# Designing a minibinder against a Thermoprotei nucleotidyltransferase

The target is a nucleotidyltransferase from Thermoprotei.

Target sequence: MSFTLEELAIVLGKLADYGVDFVVIGDTVVQLALKKKELEGDIDLFVIKPSVIVDEQVFIDISEKENWLYTTTEAGTPRLIARVDNKEIPIELYENIFDIYIPEEIISSAKSINVKGRKIRIIKPEEYLVLKAKQGVDIDKLASYIRDLKNIDHKLLIRTINLMPEEERKVIIHRLREAGLTF

Starting binder: LEELEKKVEEILKNLPKVARKIIEKKVERAKKLSSGGNDEEYERFLRRIIRIYDKRKKHKKPF

In silico complex, binder last:
Amino acid sequence: MSFTLEELAIVLGKLADYGVDFVVIGDTVVQLALKKKELEGDIDLFVIKPSVIVDEQVFIDISEKENWLYTTTEAGTPRLIARVDNKEIPIELYENIFDIYIPEEIISSAKSINVKGRKIRIIKPEEYLVLKAKQGVDIDKLASYIRDLKNIDHKLLIRTINLMPEEERKVIIHRLREAGLTF
Amino acid sequence: LEELEKKVEEILKNLPKVARKIIEKKVERAKKLSSGGNDEEYERFLRRIIRIYDKRKKHKKPF
């Protein structure tokens, strides 16, 4: 299922209006950097507050007010199915827990972009590449994104790798090279 | 409740230091919220932690 930039702005704008403080992560980061007019897949958000684990009821309440569906991800965190006109747009909500980990520096330095009049915070494509390589899945997709992204900032990439846990860095580097990055 | 707390403590003992501290902070916040007498929410939180741990043990690709 695909959705537009207007629909992205509507959905994320509603969450922001309820006071949810979040940063866009996942495939949306690359799709926007590639300037796609139609976006595909789930919207993945890193939520700074309220806590998606401790304050889960906040998200249940939002879903009830907006007539969205409330469910869970495979990790057990909230998954909202937003309804915009006749489209259903899945939103996956995350925070740091167990092996789900995004260094605070990546979140705090997230850039702000304007999407159809909405200010949205989002990580950088290089940070997405590192985080995706950490997960170790969808390597074909990672390789495709690396081919399509122009002007990958290698200094940022290396800086991002150095923010990751030390024991993970060799595997991350290996996977990025396997996916076509030279460094 | 007591059984759930013991299970979460056992999970915490087996975690790397950074991951353990993150969960300890969430437990502390959940306890603070439940100090108003809402043990039901605290119990749901503990069960949620356990479910996430079990799923993360088996599956490593949430996004």
């Amino acid at each position: 299922m695909s959705f537009t930039l207007e629909e992205l702005a509507i959905v994320l704008g509603k969450l922001a209006d309820y006071g949810v403080d979040f940063v866009v992560i996942g495939d949306t980061v690359v799709q926007l950097a590639l300037k796609k007019k139609e976006l595909e897949g789930d919207i993945d958000l890193f939520v700074i507050k309220p806590s998606v684990i401790v304050d889960e009821q906040v998200f249940i309440d939002i879903s009830e007010k907006e007539n969205w569906l409330y469910t869970t991800t495979e990790a057990g965190t909230p998954r909202l199915i937003a309804r915009v006109d006749n489209k259903e747009i899945p939103i996956e909500l995350y925070e740091n827990i167990f092996d789900i980990y995004i260094p605070e520096e990546i979140i705090s330095s997230a850039k702000s972009i304007n999407v159809k009049g909405r200010k949205i915070r989002i990580i950088k494509p290089e940070e997405y590449l590192v985080l995706k390589a950490k997960q170790g899945v969808d390597i074909d997709k990672l390789a495709s994104y690396i081919r399509d992204l122009k002007n990958i900032d290698h200094k940022l990439l290396i800086r991002t790798i150095n923010l990751m846990p030390e024991e993970e860095r060799k595997v991350i580097i290996h996977r990025l090279r396997e996916a076509g990055l030279t460094f | 409740l007591e059984e759930l707390e013991k299970k979460v403590e056992e999970i915490l003992k087996n975690l790397p230091k950074v991951a353990r501290k993150i969960i300890e902070k969430k437990v502390e916040r959940a306890k603070k919220l439940s100090s108003g007498g809402n043990d039901e929410e605290y119990e749901r939180f503990l069960r949620r932690i356990i479910r996430i741990y079990d799923k993360r043990k088996k599956h490593k690709k949430p996004f």

All structures and binding outcomes here are computed rather than measured, so they may be mistaken.

## The binder's helices and tail

Trial 1 changes the binder by I22F and F63L, and computed binding goes down. Originally, I22 rests against target N96 and Y101, and F63 against target I25 and Y94. Both stay hydrophobic, so shape may matter, but the variant cannot be placed reliably.

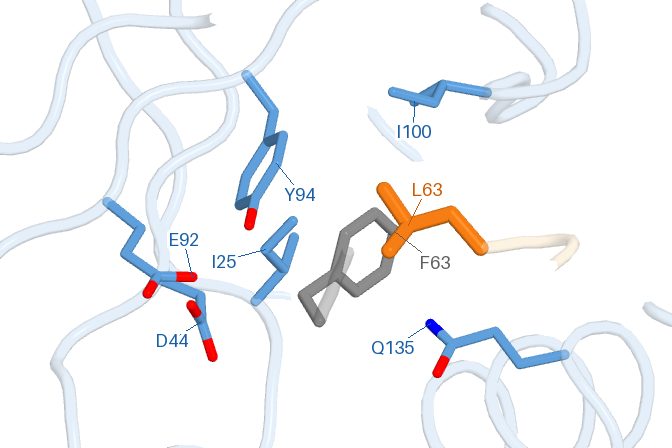
F63L overlaid on the earlier pose, with the old side chain gray, the new one orange, and target residues including I25 and Y94 blue. These views use one predicted model apiece and draw its polar contacts as dashes; some don't hold up in repeat predictions, and the text doesn't count them.

Trial 2 combines K26R, F45G and R48H. Computed binding falls sharply, leaving no dependable pose. Glycine removes the ring covering target I53 and V54, while histidine, short and mostly neutral, is unlikely to preserve R48's salt bridge to target E56.

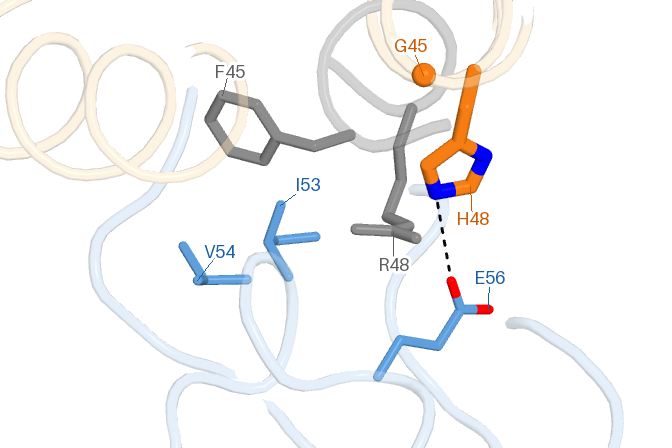
R48H and F45G beside target I53, V54 and E56.

With R48H, I52V and K60R in trial 3, computed binding drops steeply. The new contacts are uncertain, but the same salt bridge is at risk, and valine may fall short of target G76, I97 and F98, which I52 reaches. K60 has little contact to lose.

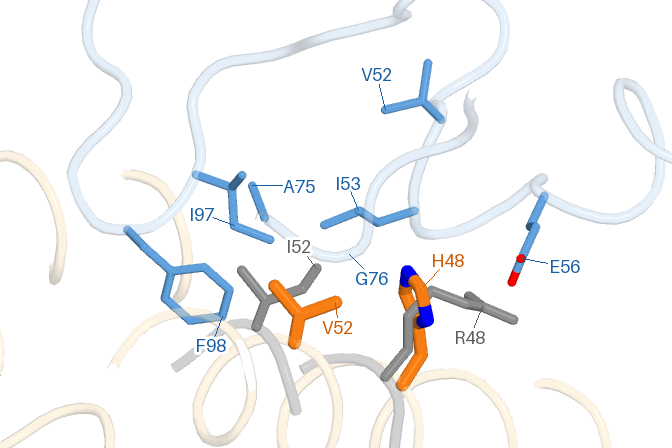
R48H and I52V near target E56, G76, I97 and F98.

Trial 4 pairs I22V with I23F, and computed binding goes far down. Valine offers less surface to target N96 and Y101, and a rigid ring may fit poorly where I23 meets target I97 and F98. Without a trustworthy pose, both explanations are guesses.

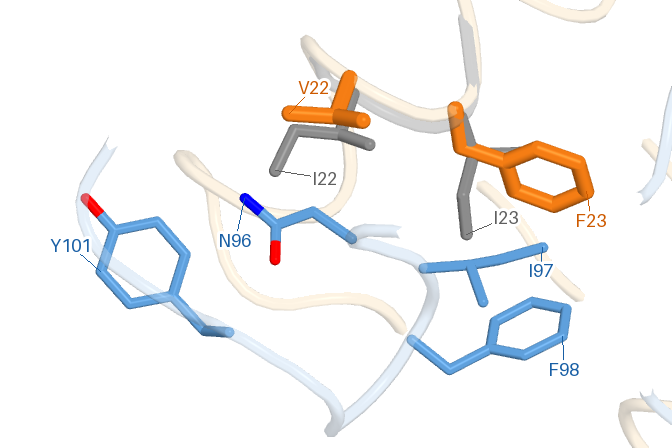
I23F and I22V with target N96, I97, F98 and Y101.

I52V and F63Y, in trial 5, lower computed binding greatly. They trim a side chain touching target I97 and F98 and add a hydroxyl to the ring beside target I25. Burying an unpaired hydroxyl can be costly, though the actual arrangement is unresolved.

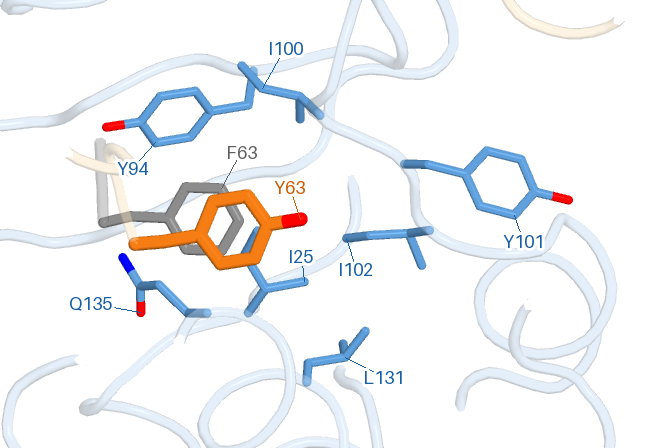
F63Y among target I25, Y94, I100 and I102.

Trial 6 brings K26H, R48W and R56L, and computed binding plunges. The original residues form salt bridges with target E95, E56 and D99, respectively. No clear pose emerges, but removing positive charge opposite these acids is a plausible cause.

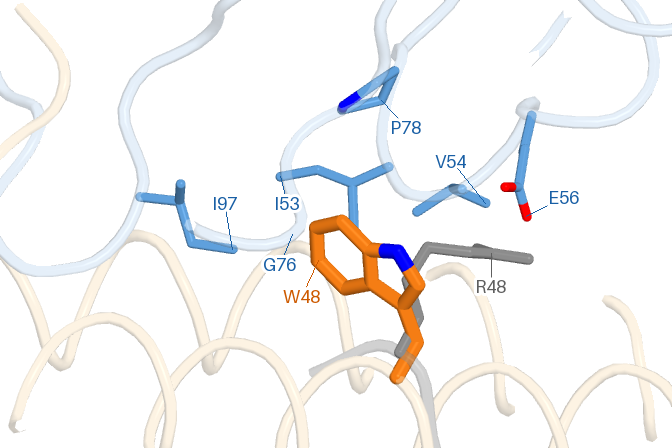
R48W near target I53, E56 and P78.

In trial 7, A19L and K26R send computed binding far down. A19 only grazes target F98, and leucine may crowd that spot. Arginine keeps K26's charge but perhaps not its fit to target E95 and the N96 backbone. The placement is too uncertain to tell.

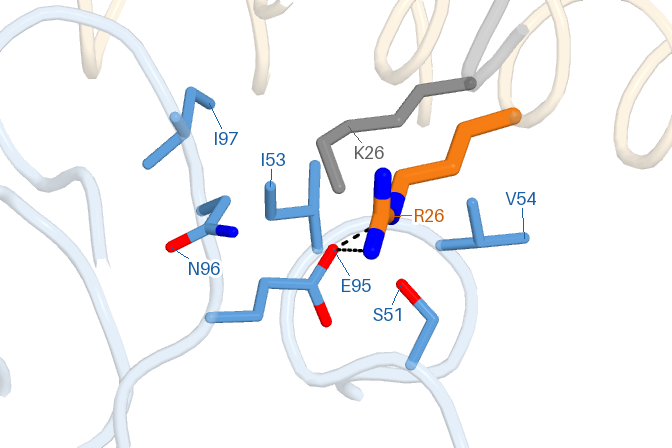
K26R with target V54, E95 and N96.

## Around target F98 and V54

Trial 8 makes L15Y and I23F, and computed binding declines. Y15 keeps leucine's contact with target F98 and adds a hydrogen bond to target D99. However, binder positions 23 and 56 stop packing against F98, and K26 loses its hydrogen bond to target N96. These losses seem to outweigh the new bond.

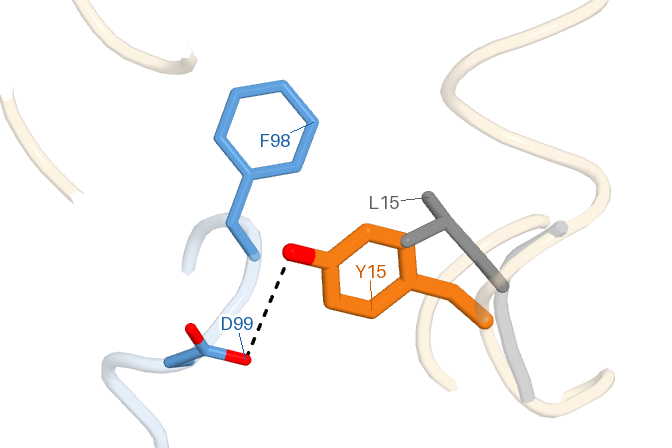
L15Y beside target F98 and D99.

F45L, R48F and F63I follow in trial 9, with a large fall in computed binding and no reliable structure. Phenylalanine cannot replace R48's charge opposite target E56, and the other changes shrink side chains that lie against target I53 and V54 or I25 and Y94.

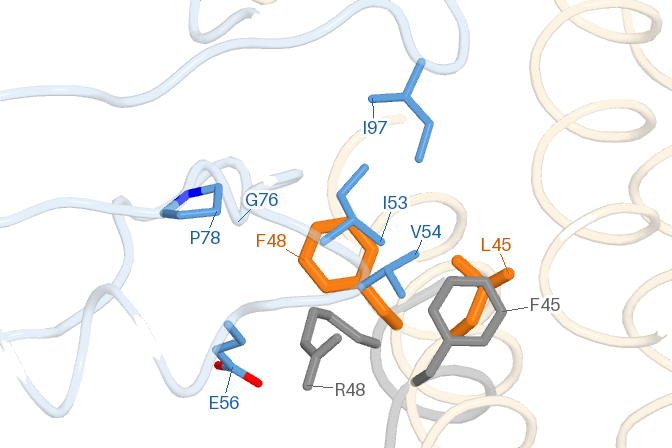
R48F and F45L near target I53, V54 and E56.

Trial 10 introduces K26E, R29V and Y53F. Computed binding drops heavily. The pose is unsettled, but E26 would likely repel target E95, and V29 cannot keep arginine's salt bridge to target D55. Y53F removes a hydroxyl from a ring touching target F98, with unknown effect.

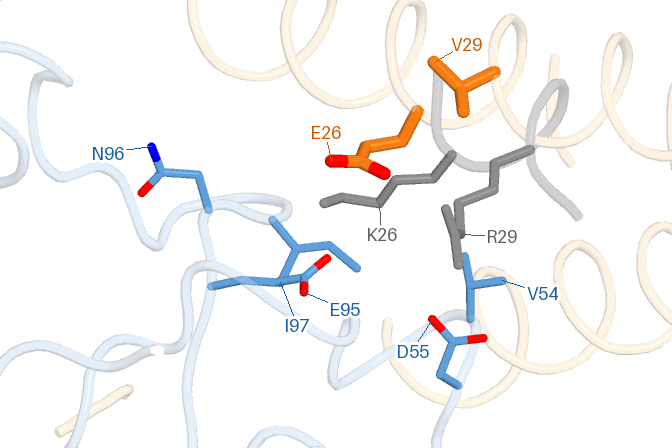
K26E and R29V with target V54, D55 and E95.

After L15W and R29G in trial 11, computed binding is much lower, and the new contacts cannot be trusted. Tryptophan may be too bulky for leucine's place on target F98. Glycine gives up the side chain reaching target V54 and D55 and may loosen the helix.

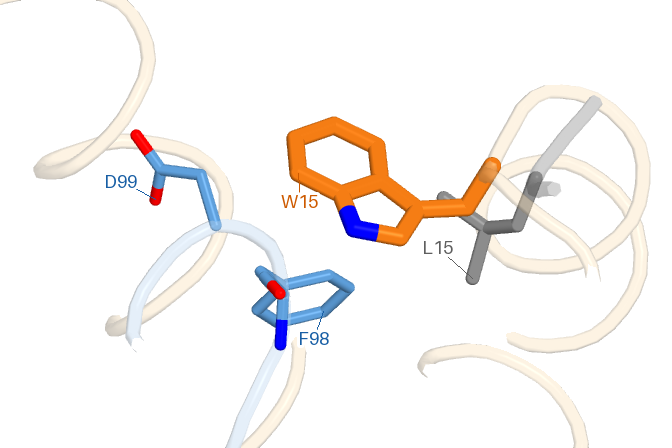
L15W next to target F98 and D99.

Trial 12 tests L15F and R48D, and computed binding decreases. Phenylalanine enlarges the residue beside target F98, while aspartate reverses the charge facing target E56. Repulsion is plausible, although no firm pose supports it.

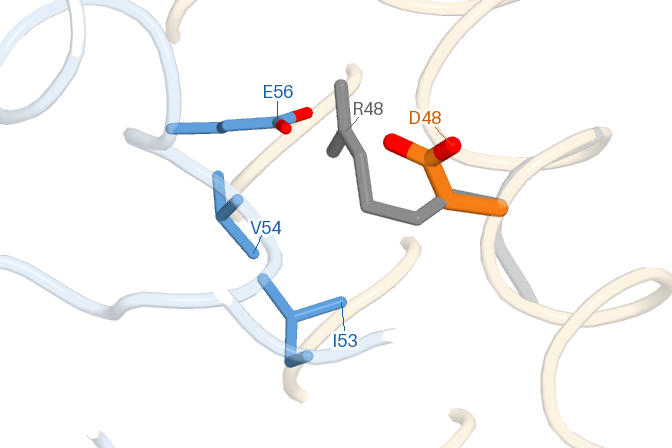
R48D, superimposed on the earlier pose, with target I53, V54 and E56.

## The interface rim and helix 3

Trial 13 makes V18L and E41A, and computed binding rises sharply. V18 hardly reaches target Y101, whereas the longer leucine lies against it. Position 41 has no stable target contact before or after, though alanine may favor the helix. Binder R51 and I52 gain packing on target G76 and T77, respectively, while R48 loses packing on target E56. Either change could be responsible, and both enter the working design.

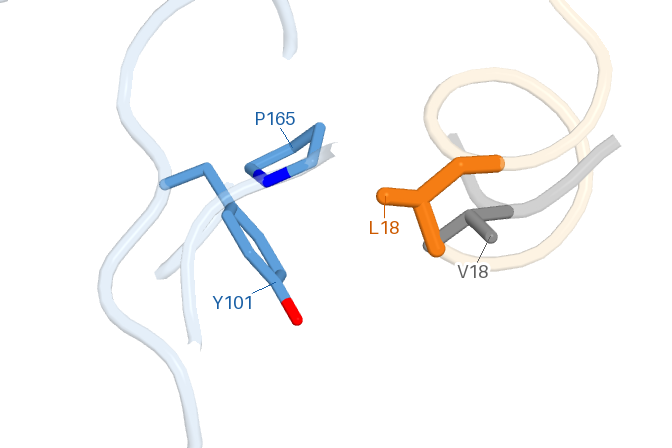
V18L with target Y101 and P165.

K26V, R51K and F63Y in trial 14 take computed binding far below the new working design. V26 loses the salt bridge to target E95 and the hydrogen bond to target N96. K51 lets go of target T72 and G76. Y63 leaves the target's hydrophobic patch around I25, Y94 and I102, which suggests the hydroxyl is unwelcome there.

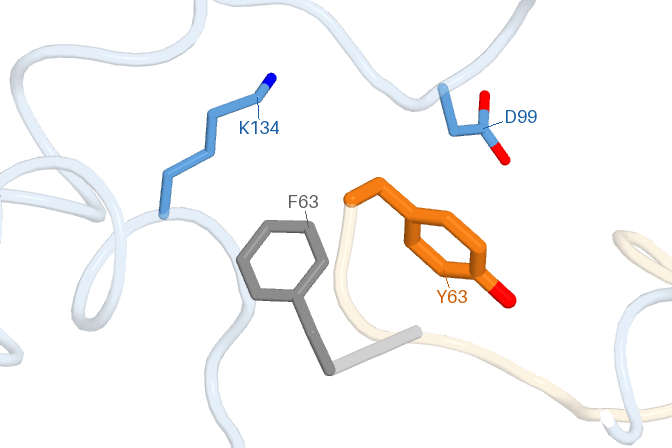
F63Y, with the old binder laid onto the new pose, near target D99 and K134.

Trial 15 applies R44V and K55G, and computed binding goes down a long way. Valine loses R44's packing on target E56 and I60 and its hydrogen bond to target Q57. Glycine loses K55's contact with target A75. Both are also poorer helix formers, and new contacts from A19 and R48 apparently cannot compensate.

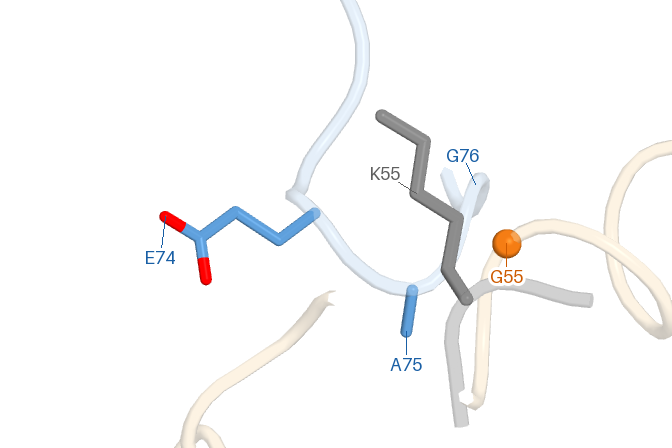
K55G beside target E74, A75 and G76.

## The tail and its neighbors

With I23V, F45A and K61V in trial 16, computed binding goes up. V23 still meets target I97 and F98. A45 largely withdraws from target I53 and V54, but binder K26 and I52 now touch I53. Position 61 trades target V137 for D99 and I100, and its backbone takes over F63's hydrogen bond to target Q135. A better-seated tail may explain the gain, though no change is isolated. The working design keeps all three.

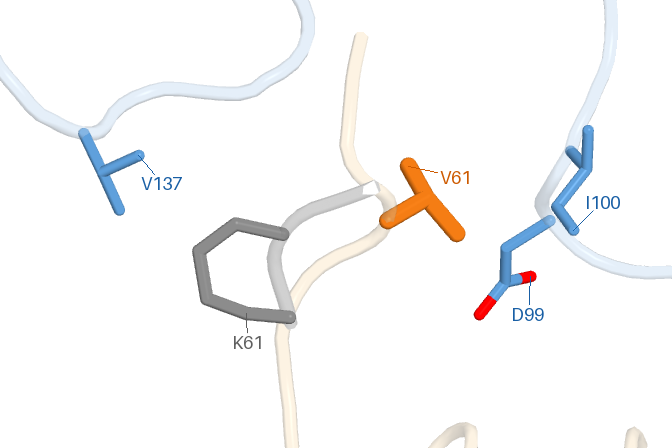
K61V with target D99, I100 and V137.

Trial 17 combines R56K and F63M, and computed binding falls steeply. K56 turns a marginal contact with target D99 into a salt bridge. M63 keeps target I25 and gains L131 and Q135, but loses Y94, I100 and I102, while binder R44 loses its bond to target Q57. A flexible chain may be a poor substitute for the ring's broad face.

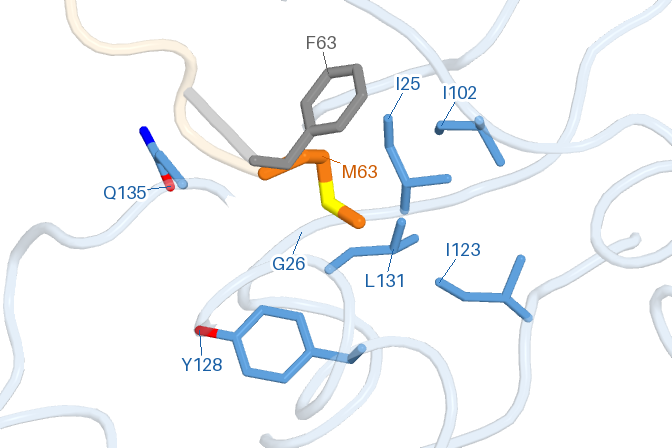
F63M among target I25, I102, L131 and Q135.

In trial 18, R51Q, R56Y and F63A cut computed binding severely. Q51 loses the hydrogen bond to target T72, and alanine vacates the patch that F63 covers, only brushing target K132 and Q135. Y56 rests against target D99, apparently too little to make up the difference.

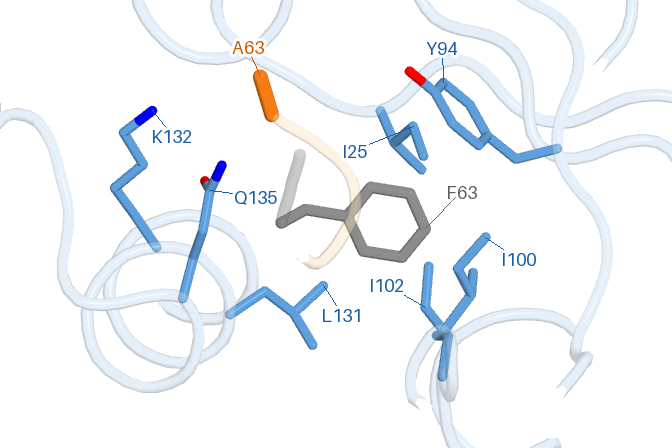
F63A with target I25, Y94, I100, I102, K132 and Q135.

## What this target wants from a binder

The best design comes from trial 16. It carries V18L, I23V, E41A, F45A and K61V, and its computed binding is far above that of the start.

Final binder: LEELEKKVEEILKNLPKLARKIVEKKVERAKKLSSGGNDEAYERALRRIIRIYDKRKKHKVPF

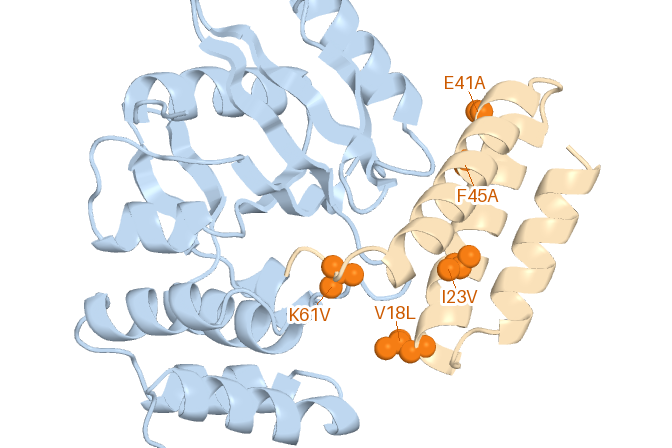
The final complex, with the target pale blue, the binder pale orange and side chains that differ from the start as orange spheres.

The predictions favor a hydrophobic center, with binder I11, L15, V23, I49, I52 and Y53 gathered around target F98. Valine suffices at 23, whereas every variant with an aromatic residue at 15 or 23 fares worse. Leucine at 18 and alanine at 41 are favored as a pair, although neither is a main contact in the final model.

Around that center, they favor long, positive side chains: K26 for target E95, R29 for target D55 and R48 for target E56, with R44 and R51 donating hydrogen bonds to target Q57 and T72. In the tail, they favor V61 against target I100 and phenylalanine at 63 against target I25, Y94, I100 and I102. Position 45 can do without its ring.

The predictions argue against removing those positive charges, putting glycine into the helices or replacing F63, and an added polar bond does not necessarily repay lost packing. Because every trial combines changes, these preferences are inferences, best supported where the pattern repeats, at binder positions 26, 48 and 63.